Mutating a minibinder against a bacterial thioesterase superfamily protein

The target was a bacterial thioesterase superfamily protein, or possibly one domain of it, with this sequence: MNPLESLHVGLQGKESVVVRDELTVRHHLPTMPAVYGTPMMIYLMEVAAANAIHPLLPAGWVSVGAEVNIKHLAATPIGRTVTATAFVVGIEGRLVRFNVKAHDGVRVIGEGTHVRGVIDLQKFEERLAKE

The starting design was a minibinder of 73 residues: QLPGANIPGYTIEVETVWPAPDRATVTVRAFDEDGEEVGRVSAPASSPREARREKRRLLPRVLEAVAEDARRR

The predicted pose of the binder on its target:
């Protein structure tokens, strides 16, 4: 069976979040400014990528991050809504390549590429349990 | 196979918006080659698990709209 049968270039996904204190660098590094954390922007982009493809995968199949190549271009304060968008630009084997970007309502704050690997979740968990 | 899943010239977009950690709106949209919206459905969700279920539930309704739009051309 081909778990990627329904995937194609041109699929896209989005994820949006309102920046709260918990999503800022200050939340876990109190001497830092209250700006949206780079790891949180990258996470949002990964979720946007998952949105593009997970609904089209067969039951029991998911994707996991394999590559992140992203720049964080601008700071975002608490209260703005950040939207990450992911576009499928290539499919090779069980790897799906995305262009990703993030916008905070005022400007583009991040961009780059991301790769996700499509896996059988049960088999993946079984392998981990044997370690 | 879901109807409309692989009709050329259409874009499918799946989005979740979280105004709060326990409140989301899931929206699935379809667009034609000109960027015109040809289908849209939305539903609330209160957790990531519920949002995932709603994405899978809503997708066929939008794909049906794509199939209908394609037949009109």

All structures and binding effects described here were computed, not measured.

The binder's first strand lay alongside a target strand, with binder I12, V14, T16 and W18 making backbone hydrogen bonds to target Q12, K14 and S16. Binder E13 and E15 sat against target K14, while binder T16 and W18 hydrogen-bonded to target E15. From the binder's helix, K55, R56 and L59 met the target's helical stretch around N51, P55 and L56. Mutations below always refer to the binder, and each variant was made from the running best.

1. Carrying T11N, the binder was predicted to bind far better than the starting design. On the first strand, threonine had rested against target Q12; asparagine lay against target G10 instead, and binder W18 gained contact with target V17. A small polar group may suit the backbone exposed at a glycine, though the contacts hardly explain so large a gain. T11N was carried forward.

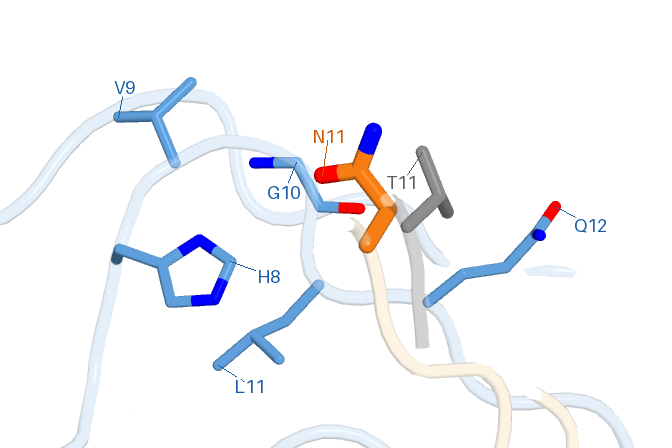
T11N beside target G10, L11 and Q12, with the old side chain gray, the new one orange and target residues blue. These views use one predicted model apiece and draw its polar contacts as dashes; the text goes by what most predictions agree on, which may be fewer bonds.

2. The thing to know about V14F is that it weakened the predicted interaction. The ring kept valine's strand pairing and its contacts with target N51 and P55, and also reached target A52 and L56. However, binder I12 left target L11, and binder E13 lost its hydrogen bond to target Q12. The extra bulk probably disturbed its neighbors, and valine stayed.

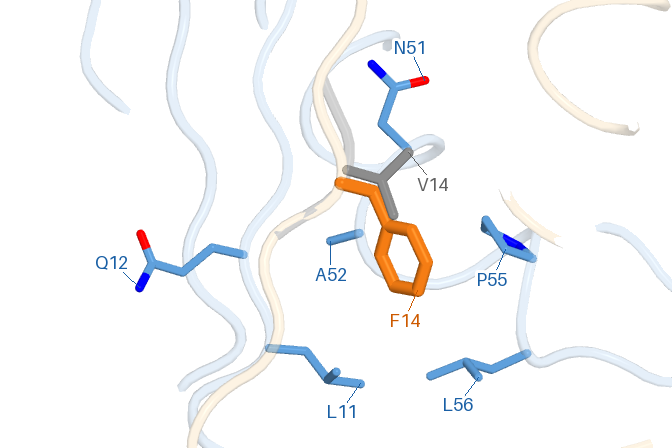
V14F among target N51, A52, P55 and L56.

3. Taken as a pair, E13R and E15L were expected to bind far less tightly than the running best. Both strand glutamates had touched target K14, with E13 forming a salt bridge. The variant could not be placed reliably, but trading these acids for a positive charge and a hydrocarbon plausibly suited the lysine poorly. Neither was kept.

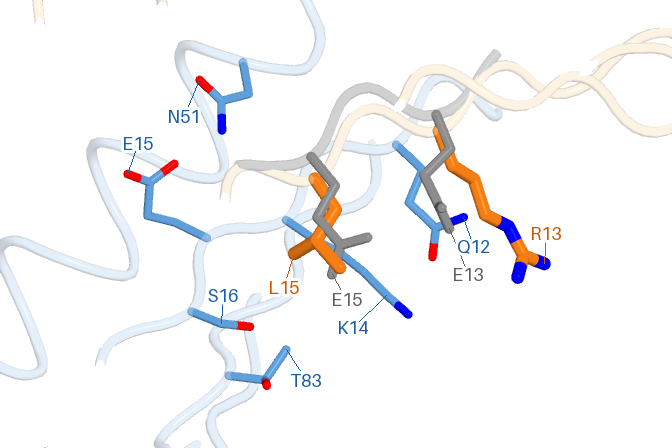
E13R and E15L laid onto the earlier design's pose, near target Q12, K14 and S16.

4. With L2Q and I12W, the binder was greatly impaired in modelled binding, and both were dropped. In the opening loop, glutamine retained leucine's contact with target L56 and added a hydrogen bond to the backbone of target P55. Tryptophan still touched target L11 but lacked isoleucine's backbone bond to target Q12. Frayed strand pairing is a possible cause, although neither mutation was tested separately.

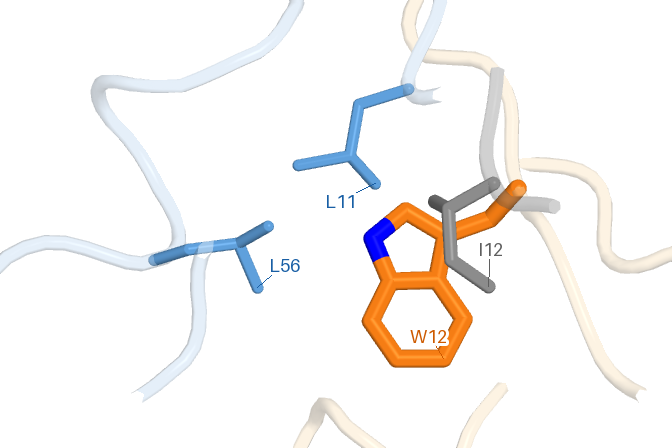
I12W beside target L11 and L56.

5. The combination of V14F and V17D weakened the computed interaction and was set aside. Phenylalanine again reached target A52 and L56 while binder I12 lost target L11. Aspartate lay against target S16 as valine had, but binder W18 lost a backbone bond to target V18. The setback resembled that of V14F alone, so V17D showed no clear effect of its own.

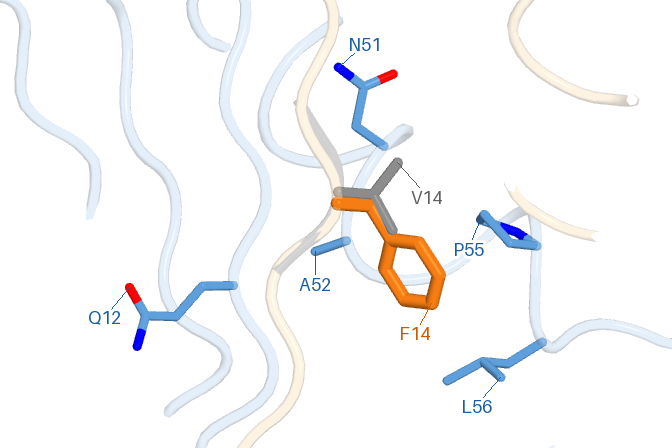
V14F with target Q12, N51, A52, P55 and L56.

6. Taken together, W18T and P19I were predicted to loosen binding greatly, and were discarded. At the strand's end, tryptophan had hydrogen-bonded to target E15 and covered target E15 and V17, whereas proline only grazed target V18. No dependable binding geometry emerged. Threonine was probably too small to replace the indole ring, though losing proline's rigidity could also have mattered.

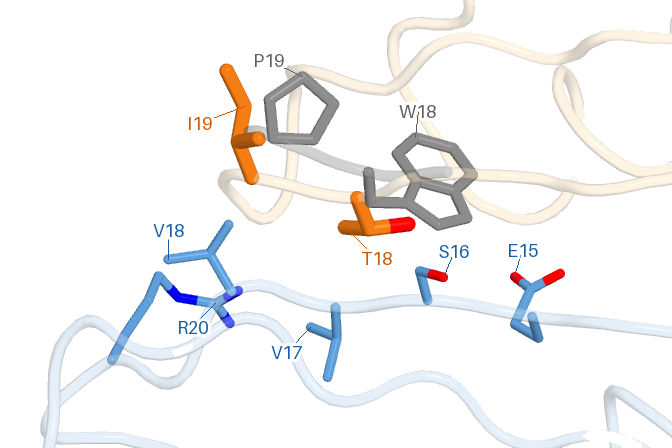
W18T and P19I along target E15, S16, V17 and V18.

7. Carrying V17D and W18F, the binder fell far below the running best in predicted binding, with no trustworthy placement. The original strand residues had contacted target E15, S16, V17 and V18. Because a design with V17D had still docked in variant 5, suspicion fell on phenylalanine, which lacks the ring NH that can donate a hydrogen bond to target E15. Neither was retained.

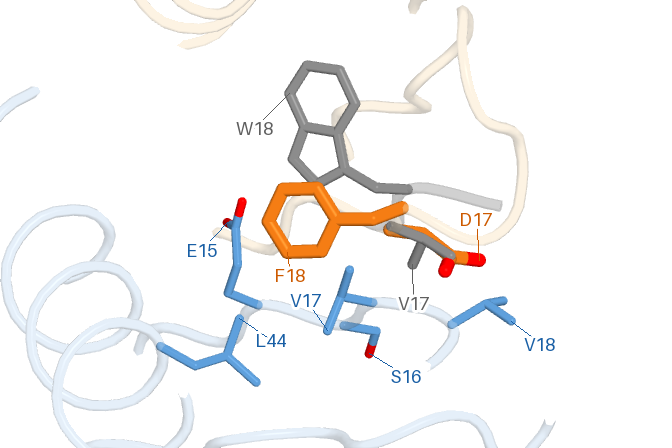
V17D and W18F overlaid on the earlier design's pose, beside target E15, S16 and V17.

8. The thing to know about Q1E with Y10R is that the pair sharply weakened the modelled interaction. Glutamate gave up the terminal glutamine's contact with target E5, perhaps through charge repulsion. On the strand, tyrosine had brushed target H8, and arginine only skimmed target H8 and G10. Binder I12 lost target L11, and binder V14 lost target P55 and its backbone bond to target Q12. The pair was rejected.

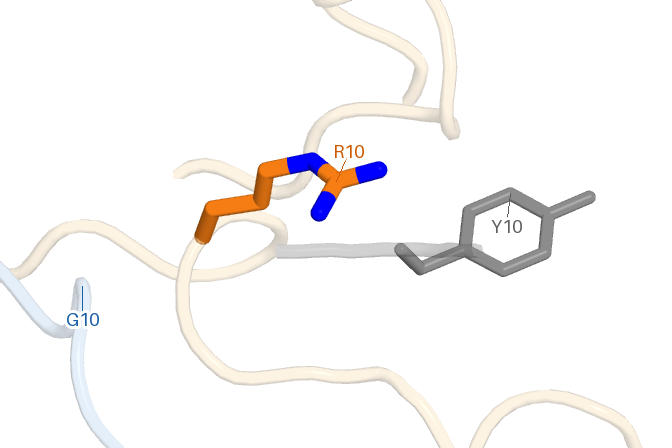
Y10R near target G10, with the old binder laid onto the new pose.

9. The variant with V14I and R56Q was expected to bind far less tightly than the running best, and went no further. Isoleucine reproduced valine's strand contacts. On the helix, glutamine still touched target P55 but lost arginine's hydrogen bonds to the backbone of target H54 and L57. That loss is the likelier cause, since arginine suits the free carbonyls at a helix's end.

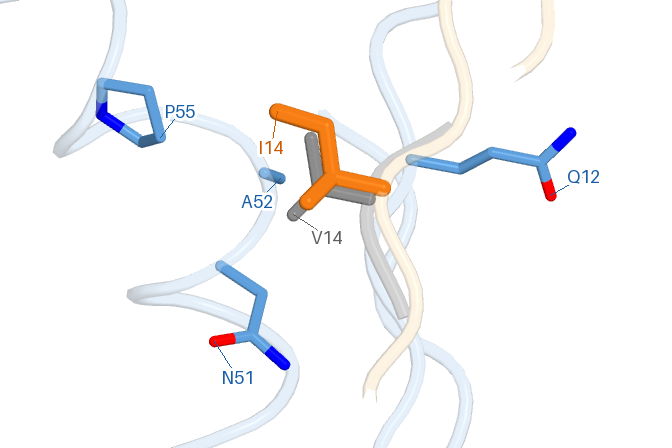
V14I beside target Q12, N51, A52 and P55.

10. Carrying Q1S and P19S, the binder was improved in predicted binding relative to the running best. The terminal serine only brushed target E5, where glutamine had packed, and S19 touched target V18 as lightly as proline had. Binder W18 even lost its backbone bond to target V18, so the contacts do not explain the gain. Both serines joined N11 in the running best.

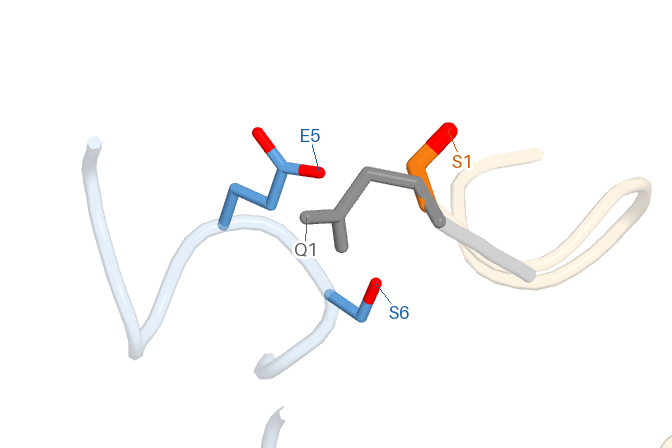
Q1S next to target E5 and S6.

11. The effect of N11T was to weaken the predicted interaction severely. Asparagine had rested on target G10, and with the original threonine restored, the binder found no convincing position. This agreed with variant 1 and suggested that the preference for asparagine persisted alongside the new serines. N11 stayed.

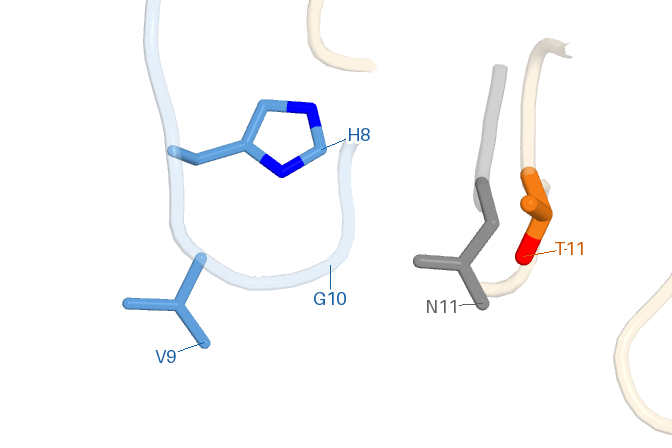
N11T beside target H8, V9 and G10.

12. Taken together, A5E and R56V were computed to give far looser binding, with no settled arrangement, and were dropped. The loop alanine had touched target S6, so glutamate may have come close to acidic target E5. Valine's side chain cannot supply arginine's hydrogen bonds to target H54 and L57, and it is a poor helix former. Either change could have been responsible.

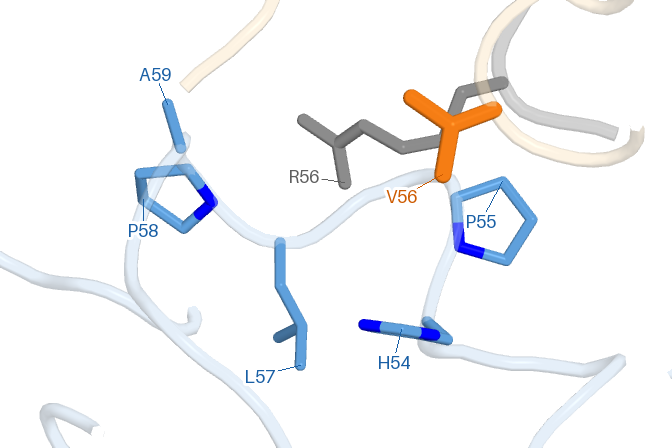
R56V near target H54, P55 and L57.

13. With E13K and E15Q, the binder was heavily impaired in modelled binding and could not be docked with confidence. The strand glutamates had flanked target K14, with E13 also hydrogen-bonding to target Q12. As in variant 3, removing both acids and setting a positive charge beside the lysine probably made the electrostatics unfavorable. The glutamates remained.

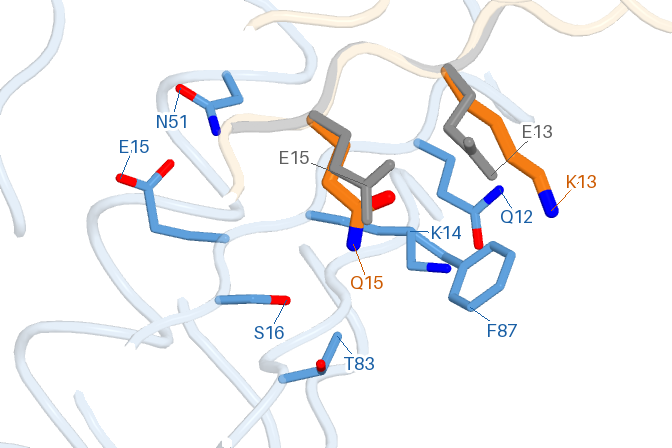
E13K and E15Q superposed on the earlier design's pose, near target Q12, K14 and S16.

14. The thing to know about S1R with K55Y is that they greatly weakened the predicted interaction, leaving its geometry uncertain. Serine had scarcely met target E5, whereas the helix lysine had packed against and hydrogen-bonded to target N51. A rigid ring may fit there less well than a flexible amine, but the effects were not separated. Neither was adopted.

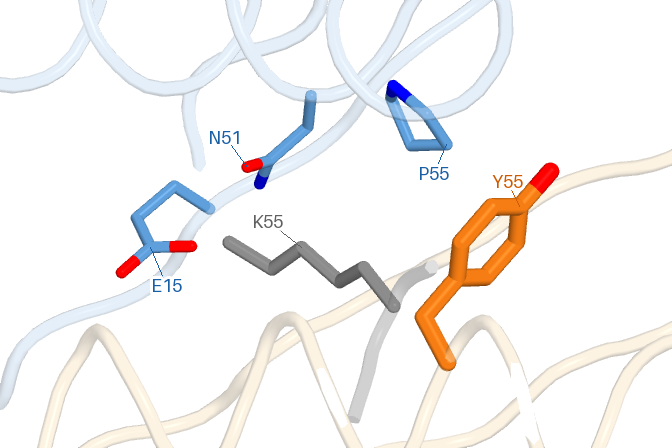
K55Y among target E15, N51 and P55.

15. Taken alone, the E15Q variant was predicted to bind far less tightly than the running best. Glutamine lay against target K14 just as glutamate had, and binder S1 gained packing on target E5, so lost contacts were not the explanation. Since the side chains are nearly the same shape, the negative charge beside the lysine probably mattered. Binder E15 was kept.

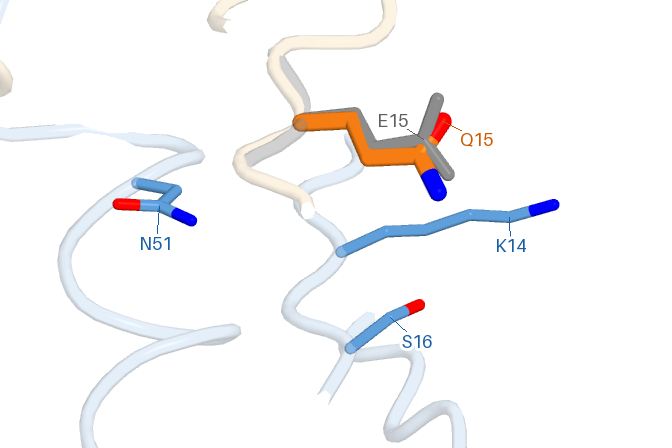
E15Q beside target K14, S16 and N51.

16. Carrying L2Y, the binder was much impaired in computed binding, and leucine stayed. Tyrosine preserved the loop's contact with target L56 and binder S1 gained a hydrogen bond to target E5, but binder W18 lost its packing on target V17. The patch may prefer a smaller aliphatic group, though these shifts do not readily account for so large a drop.

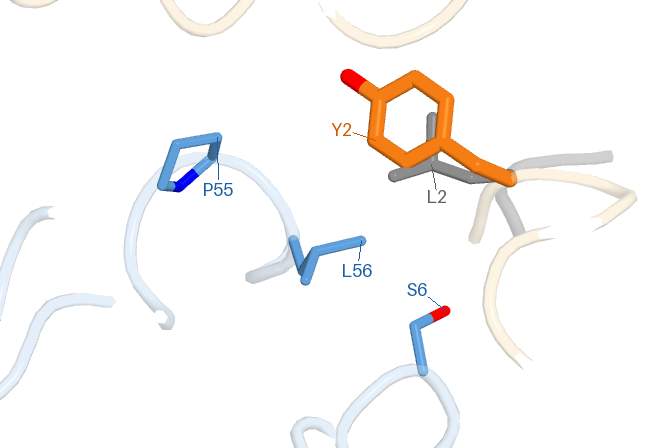
L2Y near target S6, P55 and L56.

17. Introducing V14M with L59M strongly weakened the modelled interaction, and no reliable complex was found. The strand valine had touched target N51 and P55, and the helix leucine target P55 and L56. Methionines are also hydrophobic, so the compact, branched shape of one or both original residues may have counted. The pair was discarded.

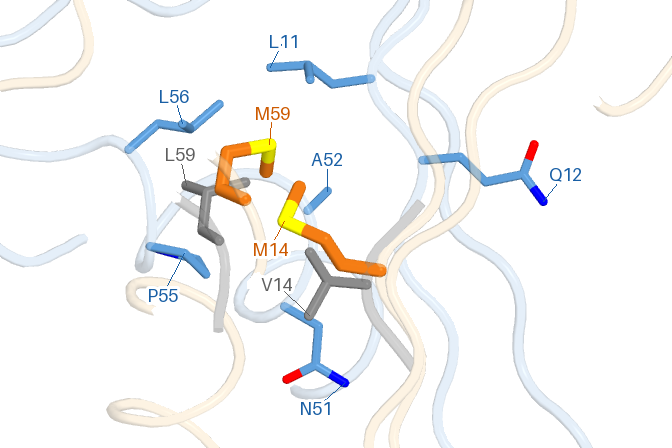
V14M and L59M around target N51, P55 and L56.

18. The variant combining V17I and L59F was expected to hold the target far less tightly, and its placement was unresolved. The strand valine had lain on target S16, and the helix leucine on target P55 and L56. Both replacements added bulk, and crowding at position 59 would fit variant 17 too, but neither variant isolated it. The running best stood.

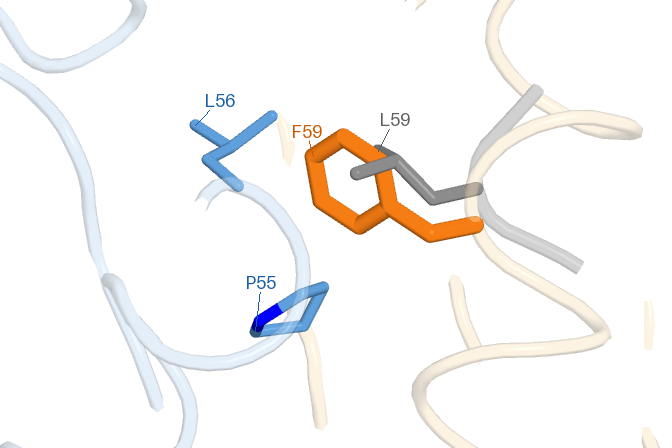
L59F beside target P55 and L56.

19. Carrying T16I and R56Q, the binder was far poorer in predicted binding, without a credible docked structure. Isoleucine lacks the hydroxyl with which the strand threonine could hydrogen-bond to target E15. In variant 9, glutamine had already failed to replace arginine's bonds to target H54 and L57. Polar anchors may thus have gone from both strand and helix, and neither mutation was kept.

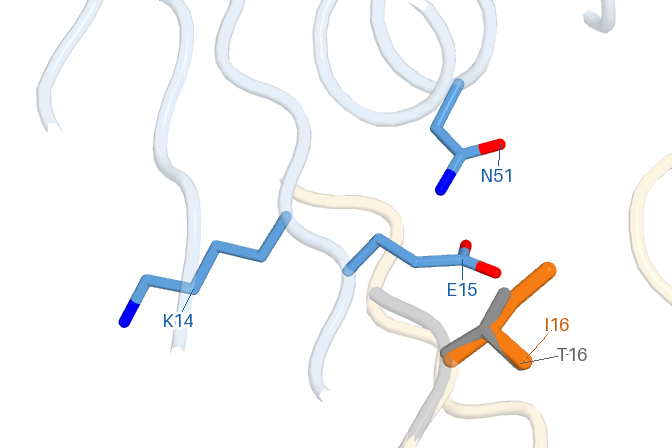
T16I near target K14, E15 and N51.

The overall best was variant 10, which carried Q1S, T11N and P19S, had a confidently modelled interface and was predicted to bind far better than the start: SLPGANIPGYNIEVETVWSAPDRATVTVRAFDEDGEEVGRVSAPASSPREARREKRRLLPRVLEAVAEDARRR

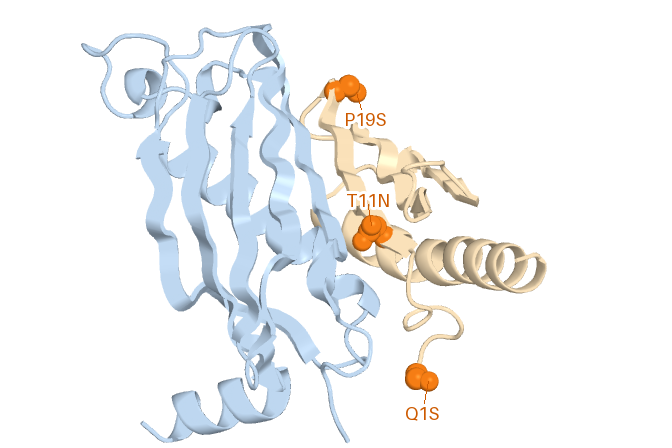
The final complex, with the target pale blue, the binder pale orange and the side chains changed by Q1S, T11N and P19S as orange spheres.

For this target, the predictions favored a binder strand that paired through positions 12, 14, 16 and 18 with target Q12, K14 and S16. Single mutations gave the clearest preferences: asparagine at 11 against target G10, compact valine at 14 against target N51 and P55, a negative charge at 15 beside target K14, and leucine at 2 against target L56.

Paired mutations gave less certain support for isoleucine at binder position 12, glutamate at 13, and the hydrogen-bond donors threonine at 16 and tryptophan at 18 facing target E15. On the binder's helix, they pointed to lysine at 55 for target N51, arginine at 56 for the backbone of target H54 and L57, and leucine at 59 for target P55 and L56. Serines at the peripheral positions 1 and 19 were favored together.

The predictions argued against aromatic bulk at binder positions 2 and 14, removing acids near target K14, and pairs of mutations that sacrificed side-chain hydrogen bonds at 16, 18 or 56. Added contacts were no guarantee of tighter predicted binding, particularly when the paired strand was disturbed.